Fitting a nanobody to a Nostoc abortive infection protein-like domain

How does a binder hold on to a surface that is already comfortable in water? Our site, on an abortive infection protein-like C-terminal domain-containing protein from an unclassified Nostoc, mixes acidic and basic side chains with small polar residues and a few nonpolar ones. Covering a polar group strips away its water, so a binder must offer a suitable partner in exchange.

The target sequence: MSNSKFTLATAKILRSLYEVSALNSKGQFCNGWQYRCRNLVSELAYFSEVEDKVHFVCNLREAKMFCKFSEAAWSIVQGQTDNTYLRENKGVTHGEHIVPISLVQRIAFKMLSEGASDEKIANMLSNLVEIVFITKNEKALLDSSIRNGGYGLKTTMPPGWNQDIFNHDWSNANRYARLEIAGIKLAQATINNSLNSNFTLIS

The starting binder, a 117-residue nanobody: DVQLVESGGGVVQPGGSLRLSCVASGYSISGLVMGWYRQAPGKEREKVAHISDVGITDYADSAKGRFTISRDESKNTVYLQMNSLRPEDTAAYYCRAADSKKDKIYWGQGTLVTVSS

Computed backbone of the complex, before any changes:
Amino acid sequence: MSNSKFTLATAKILRSLYEVSALNSKGQFCNGWQYRCRNLVSELAYFSEVEDKVHFVCNLREAKMFCKFSEAAWSIVQGQTDNTYLRENKGVTHGEHIVPISLVQRIAFKMLSEGASDEKIANMLSNLVEIVFITKNEKALLDSSIRNGGYGLKTTMPPGWNQDIFNHDWSNANRYARLEIAGIKLAQATINNSLNSNFTLIS
Amino acid sequence: DVQLVESGGGVVQPGGSLRLSCVASGYSISGLVMGWYRQAPGKEREKVAHISDVGITDYADSAKGRFTISRDESKNTVYLQMNSLRPEDTAAYYCRAADSKKDKIYWGQGTLVTVSS
Repeated sequence: MSNSKFTLATAKILRSLYEVSALNSKGQFCNGWQYRCRNLVSELAYFSEVEDKVHFVCNLREAKMFCKFSEAAWSIVQGQTDNTYLRENKGVTHGEHIVPISLVQRIAFKMLSEGASDEKIANMLSNLVEIVFITKNEKALLDSSIRNGGYGLKTTMPPGWNQDIFNHDWSNANRYARLEIAGIKLAQATINNSLNSNFTLIS
Repeated sequence: DVQLVESGGGVVQPGGSLRLSCVASGYSISGLVMGWYRQAPGKEREKVAHISDVGITDYADSAKGRFTISRDESKNTVYLQMNSLRPEDTAAYYCRAADSKKDKIYWGQGTLVTVSS
């Protein structure tokens, strides 16, 4: 999968912010920079770039065109023509970063510390940054601790998820591993939706 | 032509110390991420430590608190100071240089470290 211009630009900005953070006298990354990097990365989940055009997914109609849904979430939103803004979380569904954004940011900084190129950072972002719409109950199942009957995967992926990543190549990473271990199935009607779908929403 | 040459390996008793050196030739370490990896017999090569061109260090859990990576650009050399050595530290230690701009990784030939009585 080739990297979008926006994804590659994001990788370059992450490198610049990492280099400024590296000047901390204690050798620690400043929390403020990590938070800003997470916000920058999270916006990638809403962009689709096709032939020099950028589309930003803002409402349910666009989400149905470009994003995957769990079966349960798809059932809830089926037949709606709702223009509800997705990021305000006013519906009964949640746009879940399927690999936690805090983990993606930590992976980026680790790759930078190991000398990875901008292209490899962009490749990692392209393979890991995606939202999938799930129900609020499904989100609670992922996030809740094992003691409370959940999977405790709010900020992590399942153990061993990244054991086969070599030479900074994330092309074969299973970004859906949290959904799979929790038994959250993707709706077949949306299985081929992606930000790389080459459609203009406005016609 | 880039060469990385490690030295400073040897045999040491548990609790002892060694300092490994990696001298680069044909290429400046300025702008490179330098690191040390190790491979014990029958095991996969694993990261020990990295140091970026701006001095950010990253250590494997097994090395934290015992090992210190440093660089000296005037001598084109990277060091690994290994203290409180244990038998499980026995391995071939390899120097690694990463050039993120060229997307290139260079390896040394390795130096043996044996920790035994």

All structures and binding outcomes here are computed, not measured. Numbering runs sequentially along each chain and follows no antibody scheme. Each mutant is made from, and compared with, the template, meaning the best design so far. Mutations are always in the binder, whose three binding loops are CDR1, CDR2 and CDR3.

Will I56Y let the starting binder engage the target more strongly?

Result: No, predicted binding is far weaker. In CDR2, I56 rests against the target's Y18 and F29, a nonpolar patch well suited to isoleucine. Tyrosine might seem a natural partner for those rings, but the mutant has no reliable pose. Perhaps its longer, flatter side chain does not fit.

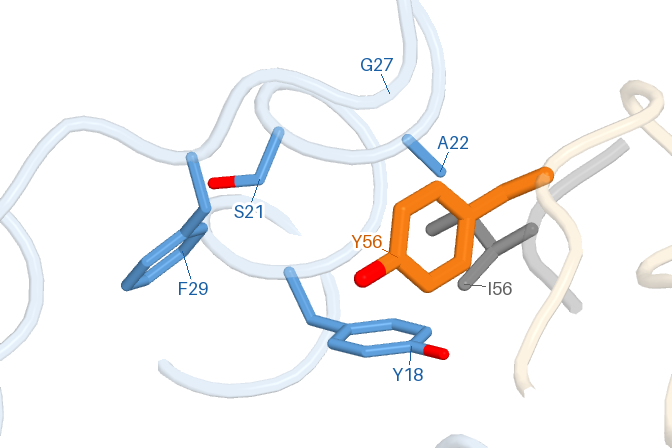
I56Y near the target's Y18 and F29, with the old side chain gray, the new one orange and target residues blue, as in all close-ups. In every panel, a dashed line is a polar contact in that particular model; some don't hold up in repeat predictions, and the text doesn't count them.

Is D58Y bad news for binding?

Result: Yes, predicted binding suffers badly. D58, in CDR2, hydrogen-bonds to the target's S113 but lies near the like-charged E114. Tyrosine removes that repulsion, yet the complex can no longer be modelled with confidence. Losing a short polar side chain, or adding a large ring, may cost more than the relief is worth.

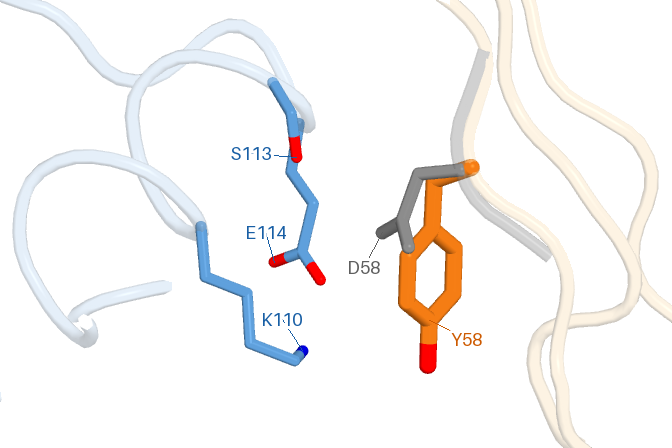
D58Y, overlaid on the template's pose, with the target's K110, S113 and E114.

Is it correct to say that D103E outperforms the template?

Result: Incorrect; it is predicted to underperform by a wide margin. D103, in CDR3, lies against the target's S117, hydrogen-bonds to it and forms a salt bridge with K120. Glutamate keeps the charge and adds just one methylene, but yields no dependable pose. Charge alone seems insufficient here.

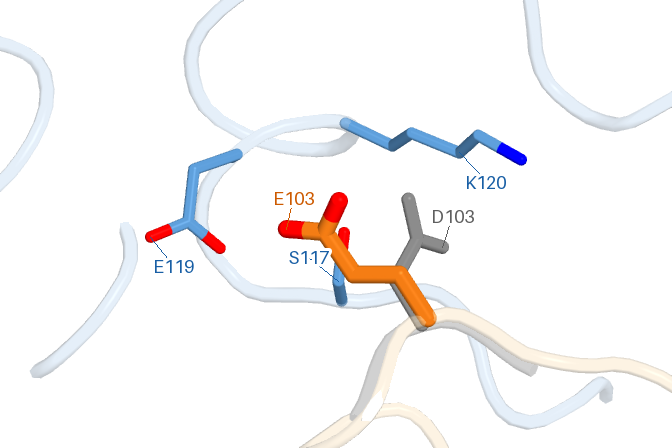
D103E, overlaid on the template's pose, with the target's S117, E119 and K120.

Would H50Y hurt the binder's grip?

Result: Yes, it is expected to weaken it greatly. H50, in CDR2, sits against the target's E114, where a compact polar ring is a reasonable neighbour. With tyrosine, the binder's placement becomes uncertain, possibly because the larger ring crowds this spot.

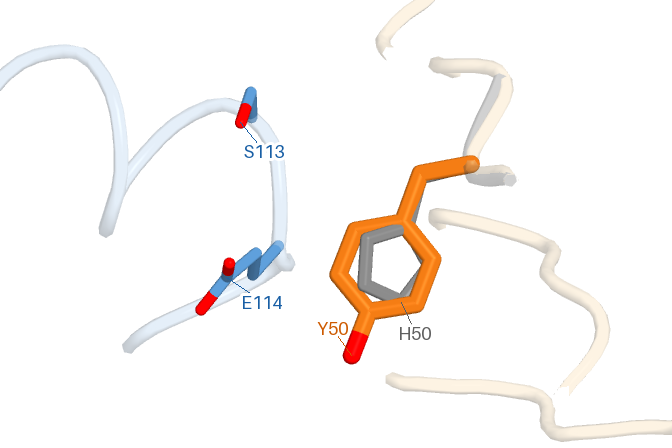
H50Y, overlaid on the template's pose, with the target's S113 and E114.

Will I105A make the binder hold on more tightly?

Result: No, predicted binding is weaker. I105, in CDR3, only grazes the target's N167, and the alanine mutant has no trustworthy pose. So faint a contact does not explain the loss; isoleucine may help support the loop itself.

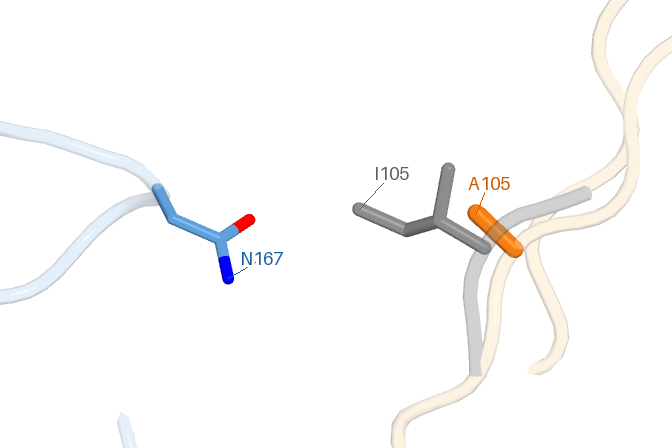
I105A near the target's N167.

Does R96Y spell trouble for binding?

Result: Yes, computed binding falls sharply. R96, in CDR3, hydrogen-bonds to the backbone of the target's E114. Arginine carries hydrogen-bond donors at the end of a long, flexible chain, which a rigid tyrosine probably cannot imitate. No convincing pose emerges for the mutant.

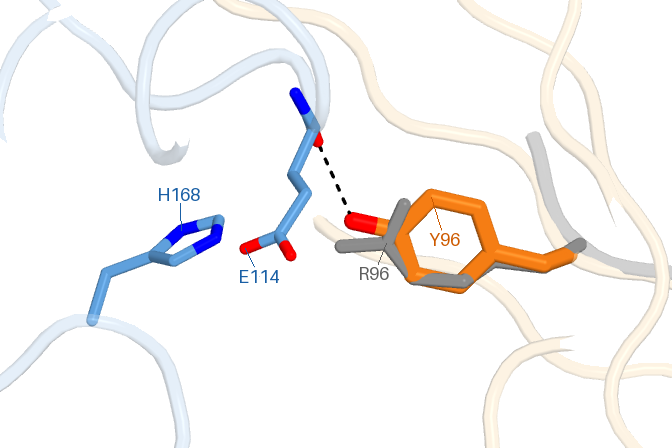
R96Y with the target's E114 and H168.

Can we say that D103H beats the template?

Result: No, its predicted binding is far poorer. Histidine can make hydrogen bonds, but it has neither the shape with which aspartate meets the target's S117 nor the negative charge that pairs with K120. Either loss could matter, and the mutant cannot be placed reliably.

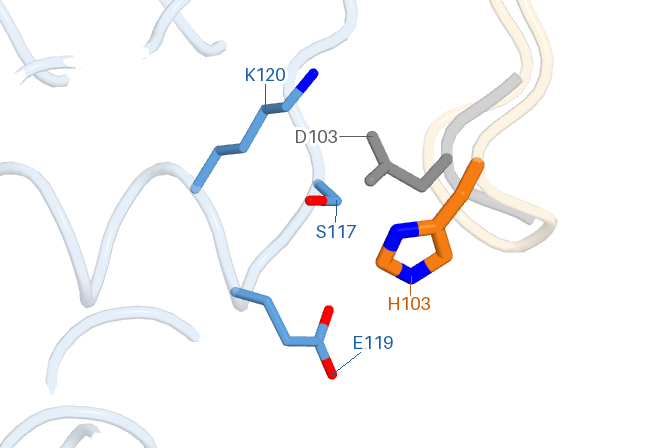
D103H, overlaid on the template's pose, with the target's S117, E119 and K120.

Would D103N loosen the binder's hold?

Result: Yes, the predicted loss is large, and the pose is again uncertain. Asparagine is nearly the size of aspartate and could in principle hydrogen-bond to the target's S117, but it cannot form a salt bridge with K120. Taken with D103E, this suggests that the position needs both the charge and the short reach.

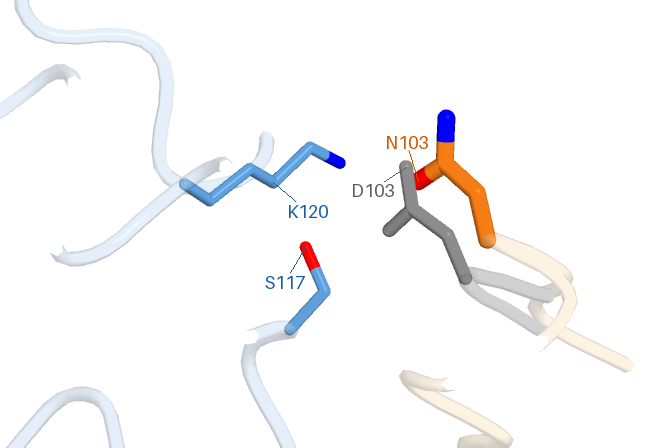
D103N, overlaid on the template's pose, with the target's S117 and K120.

Will S100H let the binder engage the target more strongly?

Result: Yes, predicted binding is stronger. S100, in CDR3, merely brushes the target's R15, G115, A116 and S117, whereas histidine settles against R15. A mostly neutral ring can lie along an arginine, so the gain plausibly comes from turning a loose approach into real contact. Two like-charge encounters also disappear: the binder's framework K47 with the target's K110, and the binder's D58 with the target's E114. This mutant becomes the template.

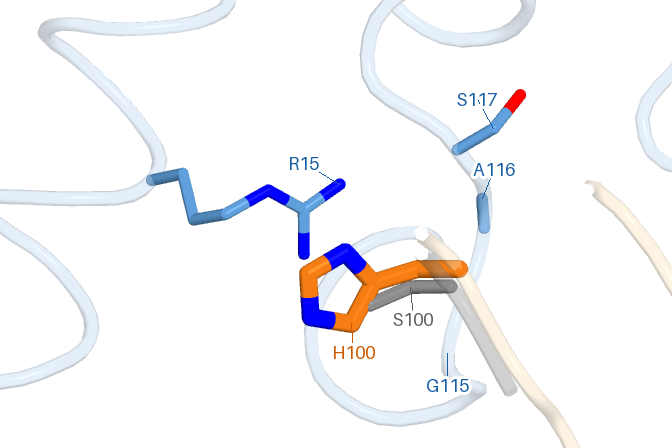
S100H with the target's R15, G115, A116 and S117.

Is the combination of V33Y, D53I and V54K bad news for binding?

Result: No, it is good news, with a large rise in predicted binding. In CDR1, V33 lies against the target's E114 and G115; tyrosine keeps the G115 contact, leans on E19 and hydrogen-bonds to both R15 and E19. Its hydroxyl can donate and accept, which suits that oppositely charged pair. In CDR2, D53 puts a negative charge near E19, and isoleucine replaces it with an uncharged contact. K54 touches E19 as valine does and adds a backbone hydrogen bond, though no salt bridge.

Elsewhere, the binder's S52 gains a hydrogen bond to E19 and its H50 moves against the target's S113, while D58 loses its hydrogen bond to S113. Better accommodation of E19 is a likely explanation, but no single mutation can take the credit. All three join S100H in the template.

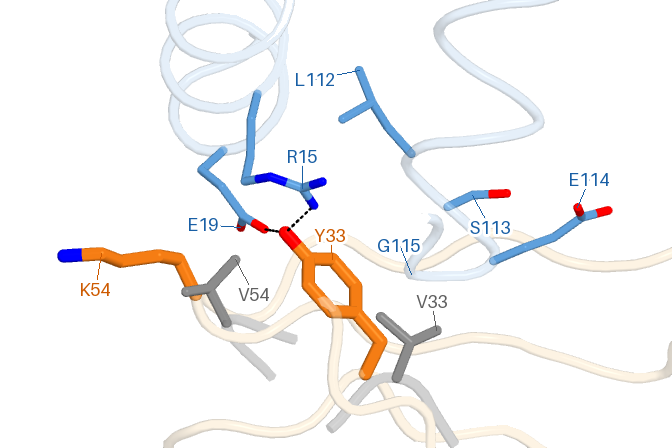
V33Y and V54K with the target's R15, E19, E114 and G115.

Is it correct that D103Y outperforms this template?

Result: Incorrect; it is predicted to do far worse. D103 now lies against the target's S117 and K120 and still forms the salt bridge. Tyrosine offers more surface but no charge, and leaves no credible pose. That again points to a need for a short acid.

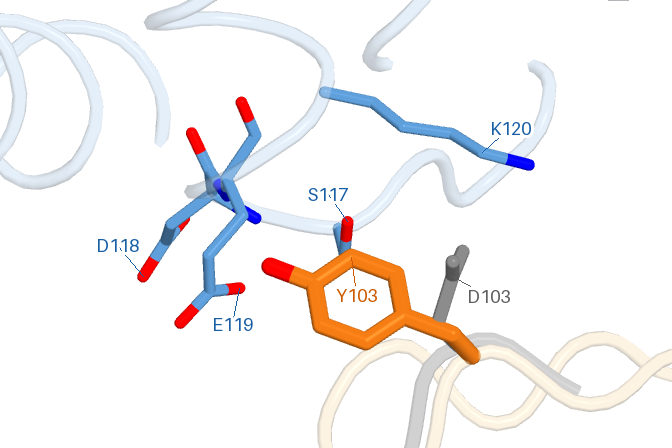
D103Y, overlaid on the template's pose, with the target's S117 and K120.

Would S52A, R96Q and A98S together hurt the binder's grip?

Result: Yes, modelled binding weakens greatly, with no dependable pose. Alanine removes the hydroxyl that S52 offers the target's E19. Glutamine is shorter than R96 and may miss the backbone of E114. In CDR3, serine adds a polar group where A98 meets the target's G115. Each is a plausible cost, but we cannot separate them.

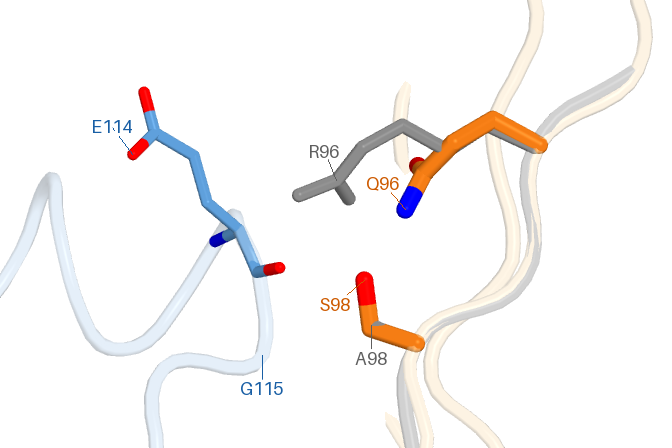
A98S and R96Q, overlaid on the template's pose, with the target's E114 and G115.

Will Y33V, H50P and I53H together strengthen the interaction?

Result: No, it is predicted to be much weaker. V33 returns to the target's E114 and G115, giving up tyrosine's hydrogen bonds to R15 and E19. P50 still touches S113 and E114 but cannot make histidine's hydrogen bond to the S113 backbone. H53 hardly reaches E19, and the binder's S52 and K54 let go of it too.

The binder's D58 gains a salt bridge with the target's K110 and a hydrogen bond to S113, while its K47 again approaches the like-charged K110. Those gains apparently cannot make up for the losses, which centre on E19.

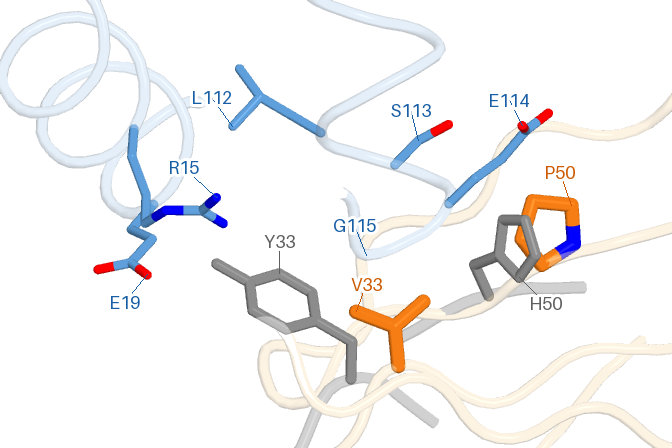
Y33V and H50P with the target's R15, E19, S113, E114 and G115.

Does T57R set binding back?

Result: No, predicted binding is about the same. T57, in CDR2, only skims the target's L23, and arginine finds no lasting partner. There seems to be little to lose here and nothing gained, so the template keeps threonine.

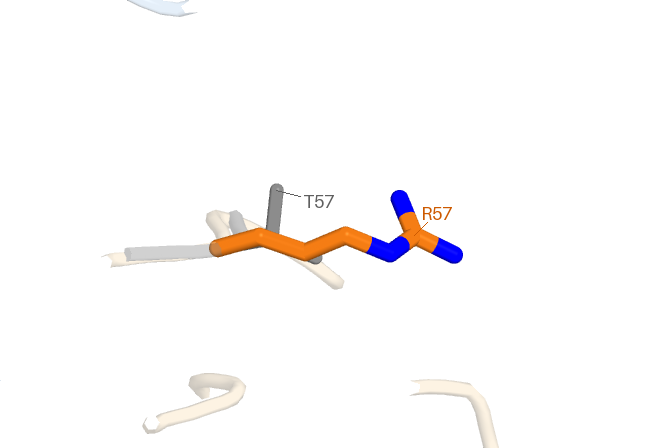
T57R, with no target residue close enough to be drawn.

Does a mutant carrying Y33V, I53R and K54V outperform the template?

Result: No, it is predicted to underperform. R53 turns isoleucine's simple contact with the target's E19 into a salt bridge. However, V33 cannot hydrogen-bond to R15 or E19, V54 touches E19 without the backbone hydrogen bond, and the binder's S52 loses its bond to E19.

The binder's H50 also loses its packing against S113, while D58 regains its hydrogen bond there and K47 pairs with E114, close to the like-charged K110. New salt bridges, it seems, need not outweigh a well-fitted set of hydrogen bonds.

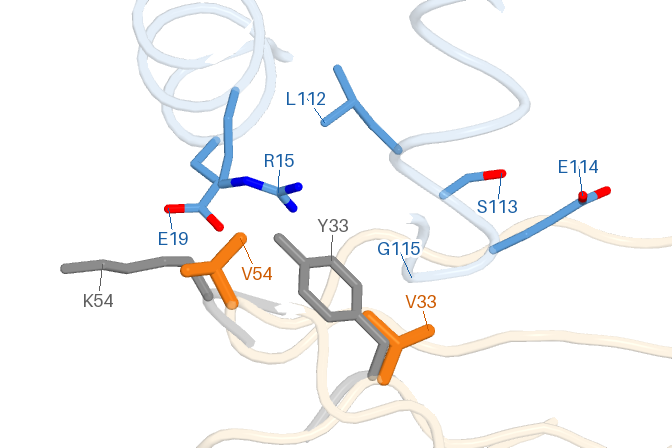
Y33V and K54V with the target's R15, E19, E114 and G115.

Would Y33N, H50Y and H100Q together weaken the binder's hold?

Result: Yes, by a large predicted margin, and the pose becomes unreliable. Asparagine is polar but probably too short to replace Y33 between the target's R15 and E19. Glutamine removes the H100 ring from R15, and tyrosine replaces H50 beside S113 and E114. H50Y alone is damaging in the starting design, so we cannot tell how much the other two add.

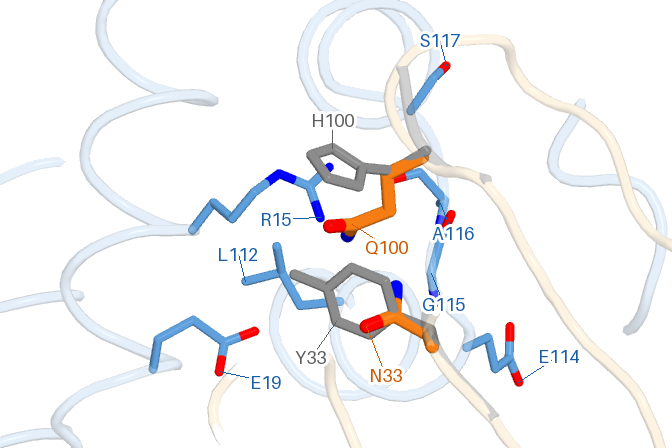
H100Q and Y33N, overlaid on the template's pose, with the target's R15, E19 and G115.

Will Y33V, I53R and H100P together give stronger engagement?

Result: No, computed binding is far weaker. V33 keeps only the contact with the target's G115, and P100 also rests on G115, leaving R15 without its histidine partner. R53 forms a salt bridge with E19 but comes close to the like-charged R15. The binder's S52 and K54 lose their hydrogen bonds to E19, and at the target's S113, H50 packing gives way to a D58 hydrogen bond. Poorer partners for R15 and E19 may account for the drop.

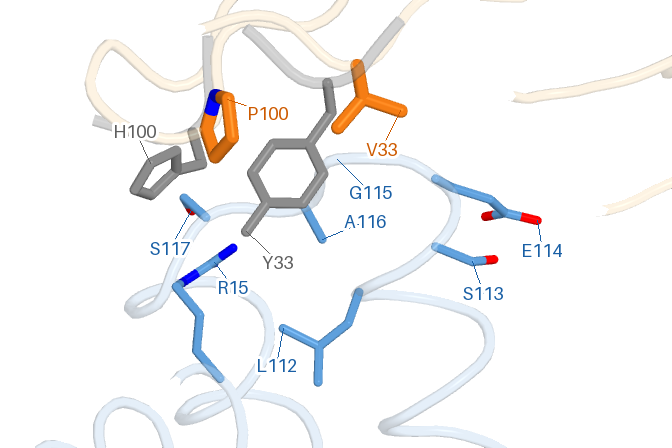
Y33V and H100P with the target's R15, E114 and G115.

Is A98L bad news for binding?

Result: Yes, predicted binding suffers heavily. A98 sits against the target's G115, and because glycine has no side chain, this is a close approach to the backbone. Leucine probably needs more room than is available, and the mutant cannot be confidently positioned.

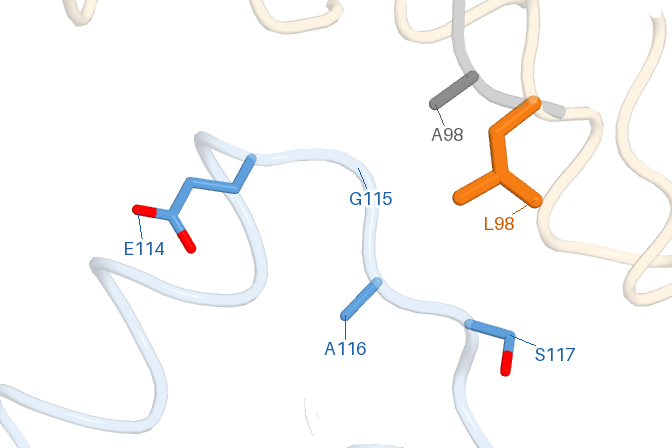
A98L with the target's E114, G115, A116 and S117.

The best design overall carries V33Y, D53I, V54K and S100H. It is predicted to bind far better than the starting nanobody, although its modelled interface is only moderately certain.

Its sequence: DVQLVESGGGVVQPGGSLRLSCVASGYSISGLYMGWYRQAPGKEREKVAHISIKGITDYADSAKGRFTISRDESKNTVYLQMNSLRPEDTAAYYCRAADHKKDKIYWGQGTLVTVSS

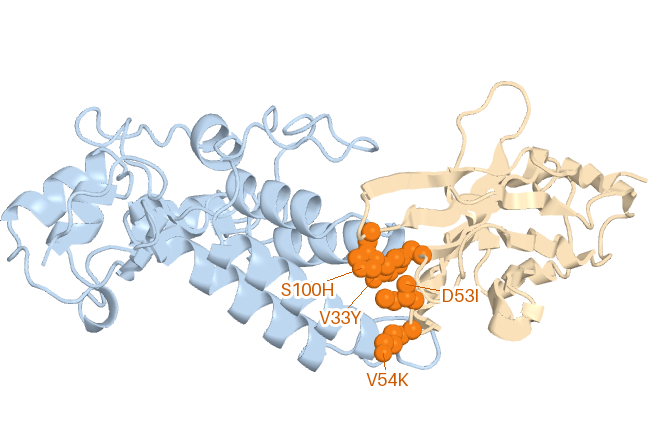
The whole final complex, with the target pale blue, the binder pale orange and the side chains that differ from the start as orange spheres.

So what does this target want? Around its R15 and E19, the predictions favor a fitted group of binder residues: a tyrosine at 33 that hydrogen-bonds to both, a histidine at 100 against R15, and S52, I53 and K54 gathered on E19. The evidence for 33, 52, 53 and 54 comes from combined mutations, so it supports them as a set. Next to them, a branched nonpolar I56 covers the target's Y18 and E19.

Along the target's stretch from S113 to K120, the predictions favor keeping the binder's compact H50 and D58 beside S113, the long donor R96 at the E114 backbone, a small A98 against G115 and a short acid, D103, paired with K120. The binder's I105 is also worth keeping despite its slight contact.

They disfavor tyrosine at binder positions 50, 56, 58 and 96, extra bulk at 98, and lengthening or neutralizing the acid at 103. An acid at 53, facing the target's E19, also looks best avoided, as does trading the hydrogen bonds around E19 for a salt bridge.